Student: The target is the NB-ARC domain of disease resistance protein CHL1 from Arabidopsis thaliana.

Target sequence: VYDLLALEVNKEVRTIGIWGSAGVGKTTLARYIYAEIFVNFQTHVFLDNVENMKDKLLKFEGEEDPTVIISSYHDGHEITEARRKHRKILLIADDVNNMEQGKWIIEYANWFAPGSRVILISQNKNLLVDAGVMDVYEVRSLRYDEALQVFSHFAFKQPYPPSDFEELAVRAVHLAGFLPLGLRLLGSFLAGKGREEWVAALLKLKAKQGG

Starting minibinder: DFGNMKTKEEVEAFIEALEYAAENGVDEETKEEMLIAILAQLVKEDDEEITRRLIYYFLALNA

This is the structural model for those sequences.
């Protein structure tokens, strides 16, 4: 993600997308990035509810510079553009759920000063690409070996399962869908339980998943 | 029975049951069934708000 942000380049506004399934950790990653880089920007905003996002951004801009907002909507004057160009802005928009929102945010951000960064977060890659986001980063499910290590950390407090639990740990990882949050919670749930309790719990979990 | 919840209404009814259990307590067998149902739902849940609520009640009940 940091390579796509290219924070050392101050010649342009950069927009990147973060996408992945619900529960994969998109918002957690975005908040972590926000906390790490916001000091590089004069103004920063994290939008975690995108309903009426247009109105919220206009109110935000108005609070910082009310004259700019009013002028932009009536006439689109150069004065409004010039004032926006002096602000290096970090904008994060979580849960972008339609292409129109994405396109509007990107067009709005064209008026930000060079060096500004926009991060759009969605469950849908195609929505981001269709809105015009060229640089997208996938937050994916873990690889098998990574998933087993995460699970084992929470279930056994060690990097690998004990030999007598290896098959059960593999079953647990598959039932958690290789998702970091599911691996953590299932591992913590099973921690300290005996082998028969593991077998019973995993059978019940499989049954509830329809499978 | 909260297995194979397929509609938003079914999931929301489950969350109301979780809220009741967290506030009033429930026997250990019911609590374990609820925790397993949460884990099963989290794998397939697409709504981030519902996901957050499920995680909240998992942590509350599995304390």
């Amino acid at each position: 993600v940091y390579d796509l942000l290219a924070l050392e380049v101050n010649k342009e506004v950069r927009t990147i997308g973060i996408w992945g399934s619900a529960g994969v950790g998109k918002t957690t990653l975005a908040r972590y990035i926000y906390a790490e880089i916001f000091v590089n920007f004069q103004t920063h905003v994290f939008l975690d509810n995108v309903e009426n996002m247009k109105d919220k951004l206009l109110k935000f801009e108005g609070e910082e510079d009310p004259t700019v907002i009013i002028s932009s909507y009536h006439d689109g004057h150069e004065i409004t553009e010039a004032r926006r160009k002096h602000r290096k802005i970090l904008l994060i928009a979580d849960d972008v759920n339609n292409m129109e929102q994405g396109k509007w945010i990107i067009e709005y951000a064209n008026w930000f000063a060079p060096g500004s960064r926009v991060i759009l977060i969605s469950q849908n890659k195609n929505l981001l690409v269709d809105a015009g986001v060229m640089d997208v980063y996938e937050v994916r499910s873990l690889r098998y070996d990574e998933a087993l290590q995460v699970f084992s950390h929470f279930a056994f407090k060690q990097p690998y399962p004990p030999s007598d639990f290896e098959e059960l740990a593999v079953r647990a990882v598959h039932l958690a869908g290789f998702l970091p949050l599911g691996l953590r919670l299932l591992g913590s749930f099973l921690a300290g339980k005996g082998r028969e309790e593991w077998v019973a719990a995993l059978l019940k979990l499989k049954a509830k998943q329809g499978g | 029975d909260f297995g194979n919840m397929k509609t938003k209404e079914e999931v929301e009814a489950f969350i109301e049951a979780l809220e009741y259990a967290a506030e009033n307590g429930v026997d250990e067998e019911t609590k374990e069934e609820m925790l397993i149902a949460i884990l099963a739902q989290l794998v397939k849940e697409d709504d981030e708000e519902i996901t957050r609520r499920l995680i909240y009640y998992f942590l509350a009940l599995n304390a």

Tutor: Every structure and binding effect here is a computed prediction, not a measurement.

Student: How would you characterise the effect of the binder mutation E33W?

Tutor: Unfavourable: predicted binding suffers. E33, in the binder's second helix, forms a salt bridge with target K208. Tryptophan cannot replace that charge pairing, which may be why this variant has no reliable docking arrangement.

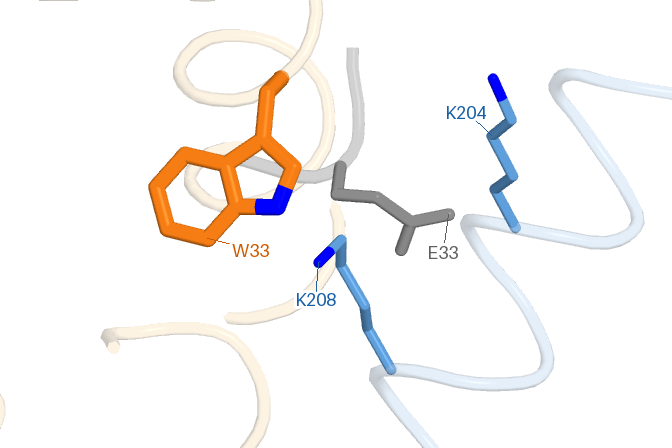
E33W near target K204 and K208, with the old side chain gray, the new one orange and target residues blue. The close-ups each come from a single predicted structure, whose polar contacts are dashed; the discussion ignores those that don't recur across predictions.

Student: Suppose A40Q were present. Would this be a poorer binder?

Tutor: Yes, a far poorer one in the prediction. A40, also in helix 2, rests against target K208, and with glutamine the binder cannot be placed confidently. A longer, polar side chain may not fit where a methyl group sat.

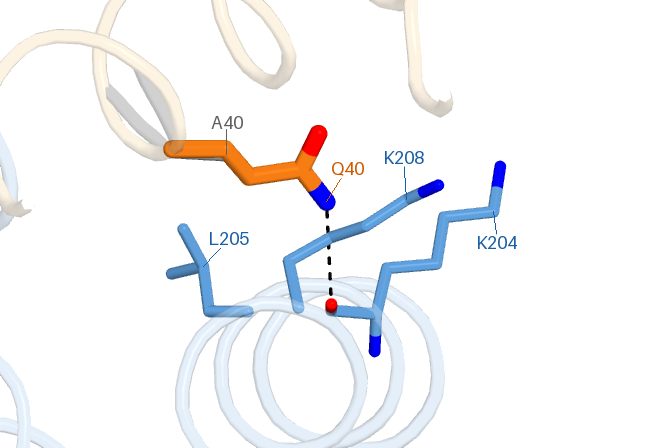
A40Q with target K204, L205 and K208, the old binder overlaid on the new pose.

Student: Is binding preserved, improved or reduced following A37W and A40S?

Tutor: Reduced, as modelled. Both alanines lie against target K208, and the variant's placement is uncertain. Tryptophan could crowd that close approach, or serine could bury an unpaired hydroxyl, but their effects cannot be separated.

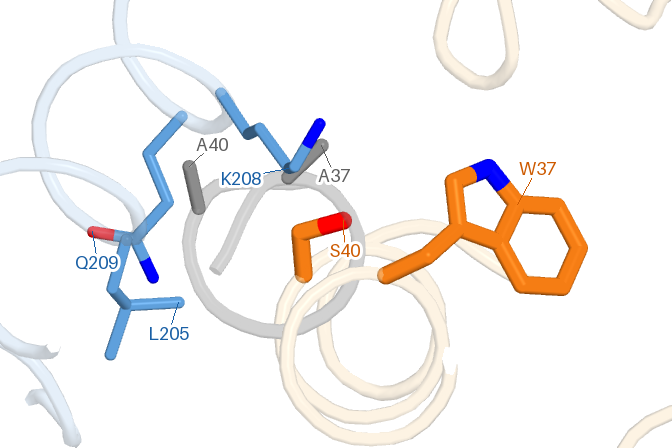
A37W and A40S with target L205, K208 and Q209.

Student: Up, down or flat: binding after E33Q and D47I?

Tutor: Predicted to go sharply down, with no dependable pose. Glutamine removes the charge that paired with target K208, while isoleucine replaces a loop aspartate that only grazed target A22. A need for the salt bridge would fit E33W too, though D47I may contribute.

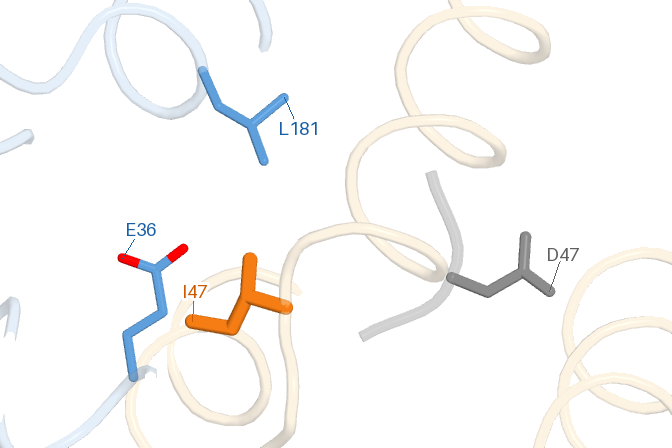
D47I with target E36 and L181, the old binder overlaid on the new pose.

Student: What is the effect of N4T, E48H and T51M?

Tutor: Neutral: predicted binding is about unaltered. In helix 3, E48 pairs with target K26 but sits near the target's like-charged D94 and D95. H48 instead hydrogen-bonds to K26 and touches target A22 and Q123. M51 settles against target G23, T4 loses faint loop contacts, and binder D1 and R52 gain salt bridges to target K208 and D94, respectively. Gains and losses may cancel, and the starting design remains the current lead.

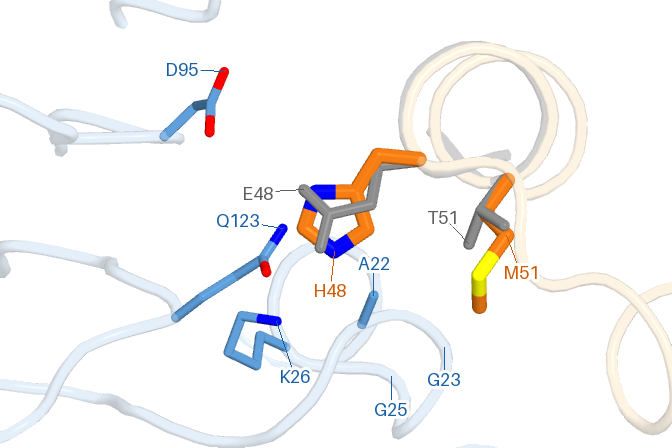
E48H and T51M with target A22, G23, K26, D95 and Q123, the old binder overlaid on the new pose.

Student: Would I36D, A40W and D46S make a poorer binder?

Tutor: Yes, a much poorer one is predicted, with no trustworthy pose. I36 nestles among target F189, A201, K204, L205 and K208, where burying a charge is probably costly. Tryptophan may also crowd position 40, and loop residue D46 had a backbone hydrogen bond with target Q123. No single mutation can be blamed.

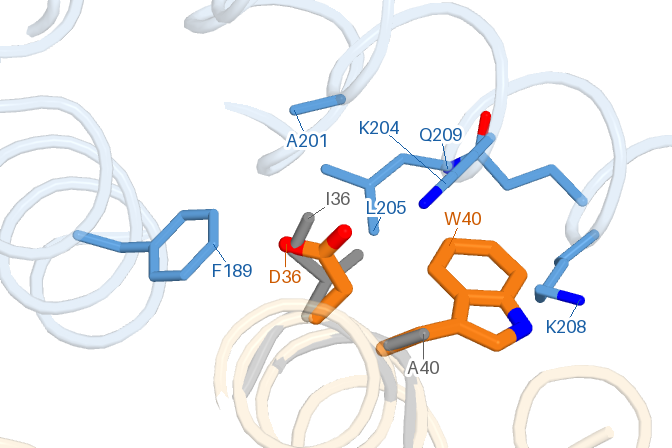
I36D and A40W with target F189, A201, K204, L205 and K208, the old binder overlaid on the new pose.

Student: Do A40M and V43F preserve, improve or reduce binding?

Tutor: They reduce predicted binding. A40 and V43 in helix 2 meet target K208 and A176, respectively. Enlarging both leaves the docking uncertain, perhaps because this face has little room even for hydrophobic bulk.

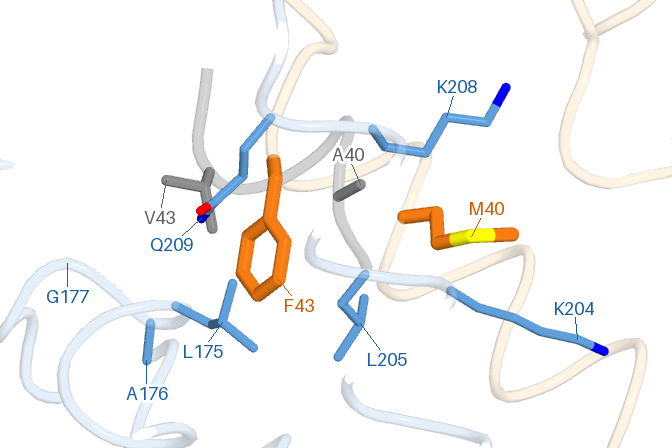
A40M and V43F with target A176, L205, K208 and Q209.

Student: Up, down or flat after F58I?

Tutor: Far down, by the prediction. F58 in helix 3 lies against target L185 and F189, and isoleucine yields no convincing complex. Both residues are hydrophobic, so the ring's reach and flat shape probably matter.

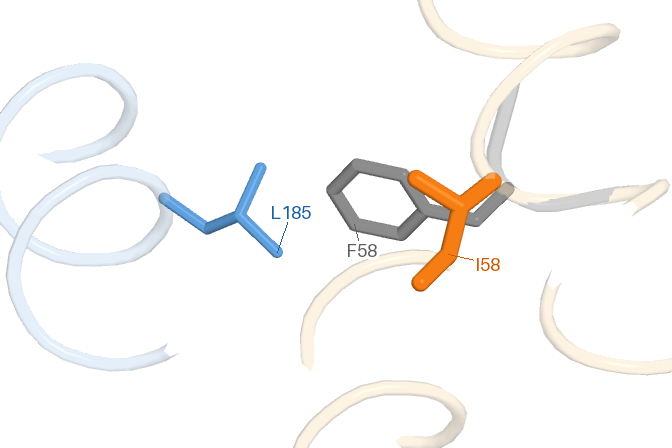
F58I with target L185, the old binder overlaid on the new pose.

Student: How would you characterise A40S together with F58I?

Tutor: Strongly unfavourable for predicted binding. The original residues touch target K208, L185 and F189, while the variant has no well-defined placement. F58I alone does comparable damage, so this says little about serine.

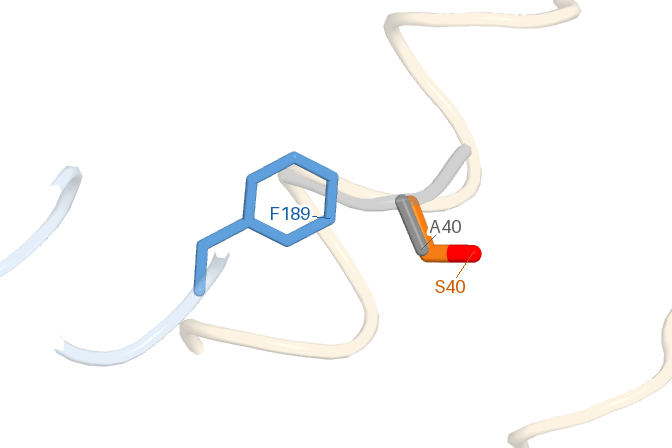
A40S with target F189, the old binder overlaid on the new pose.

Student: Suppose E12L and I36L were present. Would the binder be poorer?

Tutor: No, it is predicted to be better, and both mutations enter the current lead. Position 12 in helix 1 has no stable target contact before or after. L36 keeps target F189, A201, K204 and K208 but loses L205, and binder L39 loses its contact with F189. The contacts do not explain the gain.

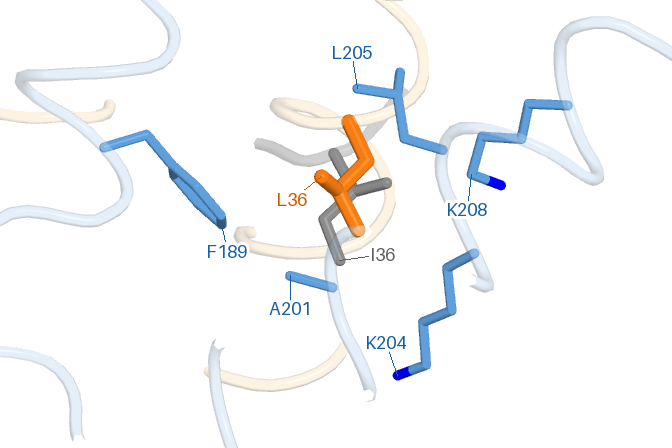
I36L with target F189, A201, K204, L205 and K208.

Student: Is binding preserved, improved or reduced following V43T, E45M and I55Q?

Tutor: Improved in the prediction, so all three join the current lead. Threonine, similar in shape to valine, stays against target A176 and adds a hydrogen bond to target Q209. Loop position 45 still only brushes target A22, and position 55 in helix 3 still meets target L181. Binder L42 now reaches L181 too, and binder K44 hydrogen-bonds to the backbone of target K208, although binder E32 loses its salt bridge to target K193. Which change helps is unresolved.

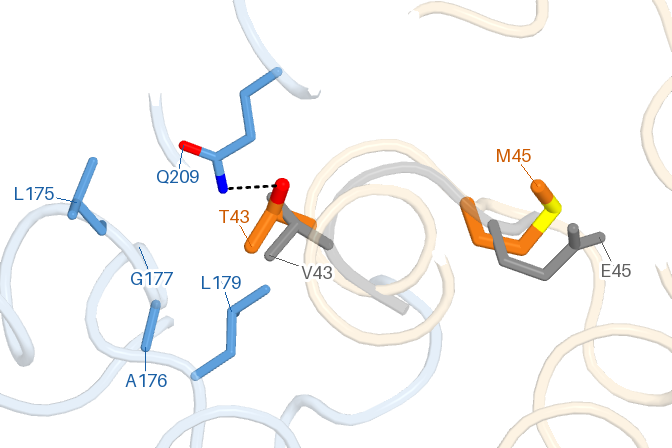
V43T and E45M with target L175, A176, L179 and Q209.

Student: Up, down or flat after N62M?

Tutor: Up, as computed, and M62 is carried into the current lead. The asparagine, near the end of helix 3, only skimmed target S188 and F189. Methionine packs against F189, and its flexible, nonpolar chain plausibly suits that ring better than an amide does.

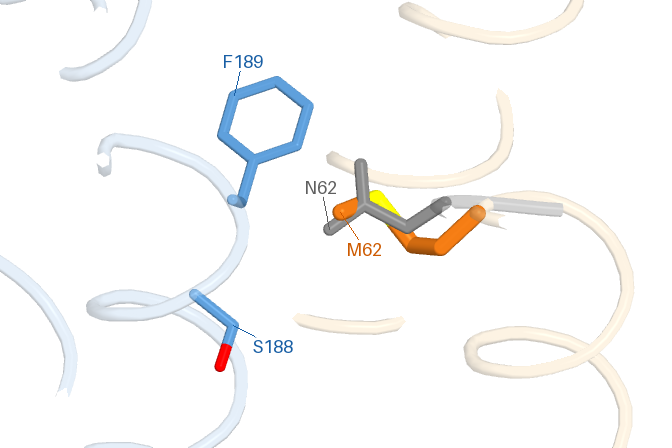
N62M with target S188 and F189.

Student: What is the effect of L36I, T43V and Q55I?

Tutor: Unfavourable: predicted binding suffers greatly on restoring these starting residues. I36 regains target L205, V43 loses the hydrogen bond to target Q209, and I55 touches target T28 and Y32 as well as L181. Among other shifts, binder N4 loses a backbone hydrogen bond with target K208, and binder L42 leaves L181. The binder may sit less favourably overall, despite the isoleucines' added contacts.

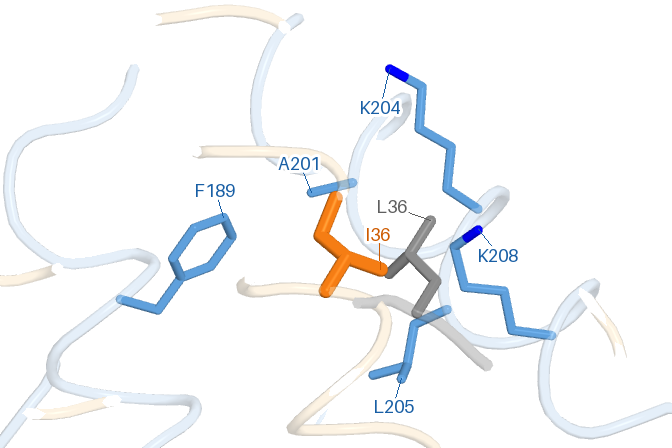
L36I with target F189, A201, K204, L205 and K208.

Student: Would K31R and T43V make a poorer binder than the current lead?

Tutor: No, it is predicted to be about as good, and neither is kept. Position 31 in helix 2 has no lasting target contact either way. V43 touches target A176 and Q209 without the hydrogen bond, suggesting that bond is dispensable.

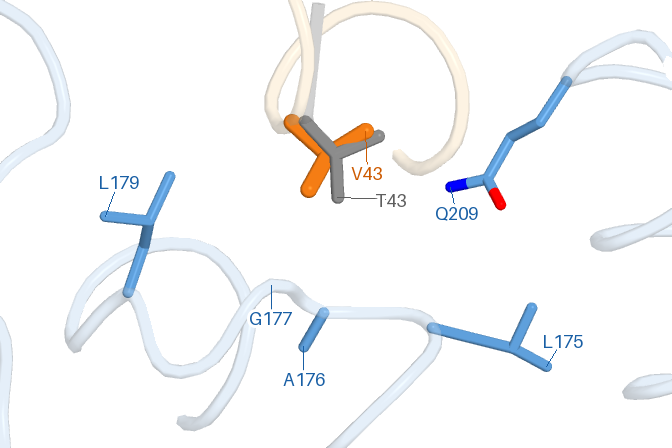
T43V with target L175, A176, L179 and Q209.

Student: Is binding preserved, improved or reduced with T43V, L59R and A60V?

Tutor: Preserved, as modelled, so the current lead stands. V43 still meets target A176. In helix 3, R59 gives up a marginal contact with target L185, and position 60 stays out of the interface, which may explain the tolerance.

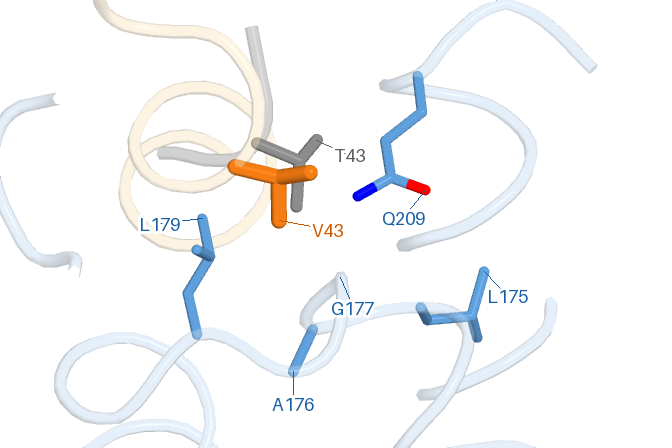
T43V with target A176, G177, L179 and Q209.

Student: Up, down or flat after E32W, L36M and L39N?

Tutor: Steeply down in the prediction, with no reliable pose. All three original helix 2 residues touch target F189, and L39 also meets target L185 and L186. A polar asparagine on that oily patch is a plausible cause, but the other mutations could also disturb the fit.

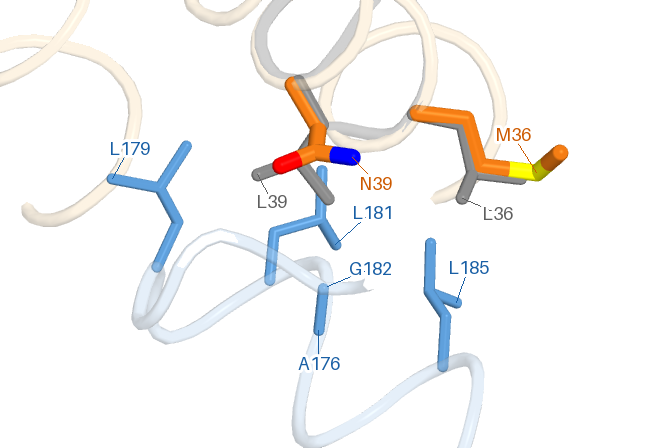
L39N and L36M with target A176, L179, L181 and L185, the old binder overlaid on the new pose.

Student: How would you characterise T43V alone?

Tutor: Neutral: predicted binding is essentially unaltered, and the current lead keeps threonine. Valine holds the contact with target A176 while losing the hydrogen bond to target Q209. That bond alone therefore seems unlikely to explain either the gain with V43T, E45M and I55Q or the loss with L36I, T43V and Q55I.

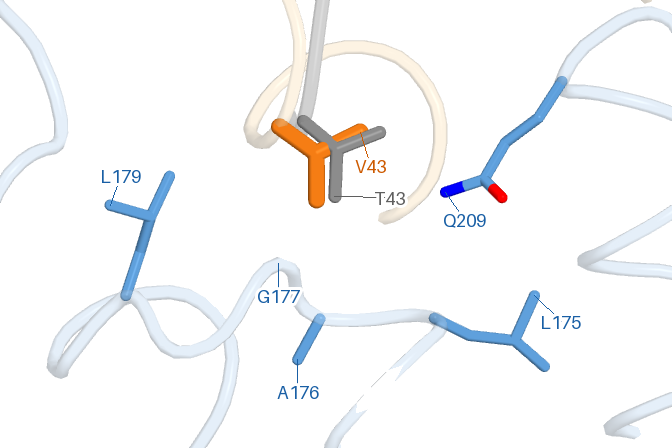
T43V with target L175, A176, G177 and Q209.

Student: Suppose L36I, D46E and Q55S were present. Would the binder be poorer?

Tutor: No, about as good as before, by the prediction. I36 trades target A201 for L205, E46 loses glancing contacts with target A22 and Q123, and S55 stays against target L181. With L36I tolerated here and T43V tolerated alone, their earlier loss alongside Q55I may reflect isoleucine at 55 or the combination itself.

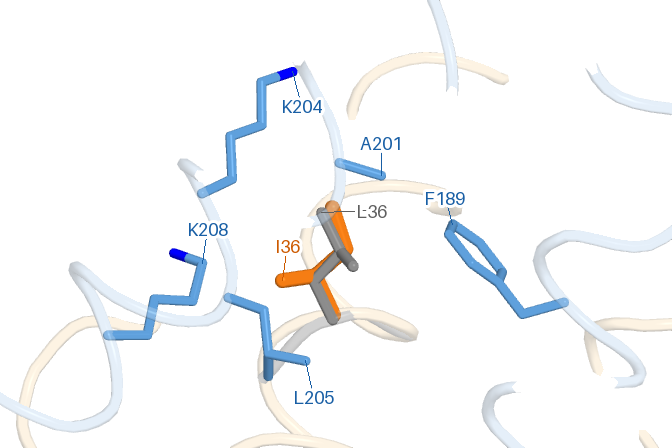
L36I with target F189, A201, K204, L205 and K208.

Student: Which design is best overall?

Tutor: The one carrying E12L, I36L, V43T, E45M, I55Q and N62M. It has a confidently modelled interface and is predicted to bind far better than the start.

Its sequence: DFGNMKTKEEVLAFIEALEYAAENGVDEETKEEMLLAILAQLTKMDDEEITRRLQYYFLALMA

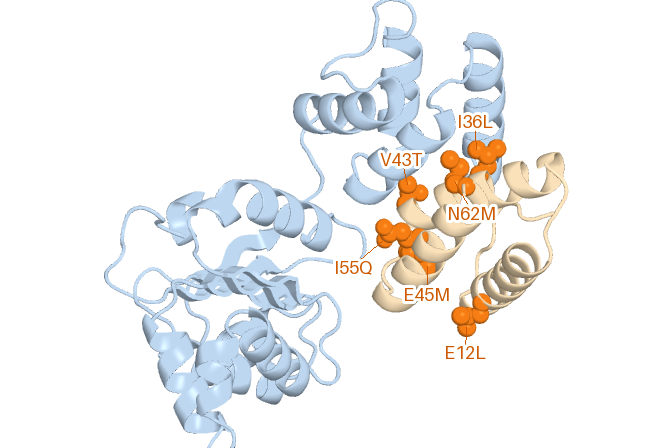
The whole final complex, with the target pale blue, the binder pale orange and side chains that differ from the start as orange spheres.

Student: What does this target want from a binder?

Tutor: The predictions favour nonpolar coverage of the patch around target L185 and F189, supplied by binder L35, L36, L39, F58 and M62. Single mutations support phenylalanine over isoleucine at 58 and methionine over asparagine at 62. Beside that patch, they favour a small alanine at 40 and an acidic E33, which pairs with target K204 and K208.

Binder position 43 takes a compact threonine or valine against target A176. Position 55, against target L181, appears to suit polar glutamine or serine, though no variant isolates it. Binder E48 pairs with target K26, but histidine is tolerated alongside other mutations.

The predictions argue against enlarging position 40, removing the ring at 58 or giving up the charge at 33. Less certainly, since these come only in combinations, they also disfavour bulky rings at 37 and 43 and charged or polar side chains at 36 and 39.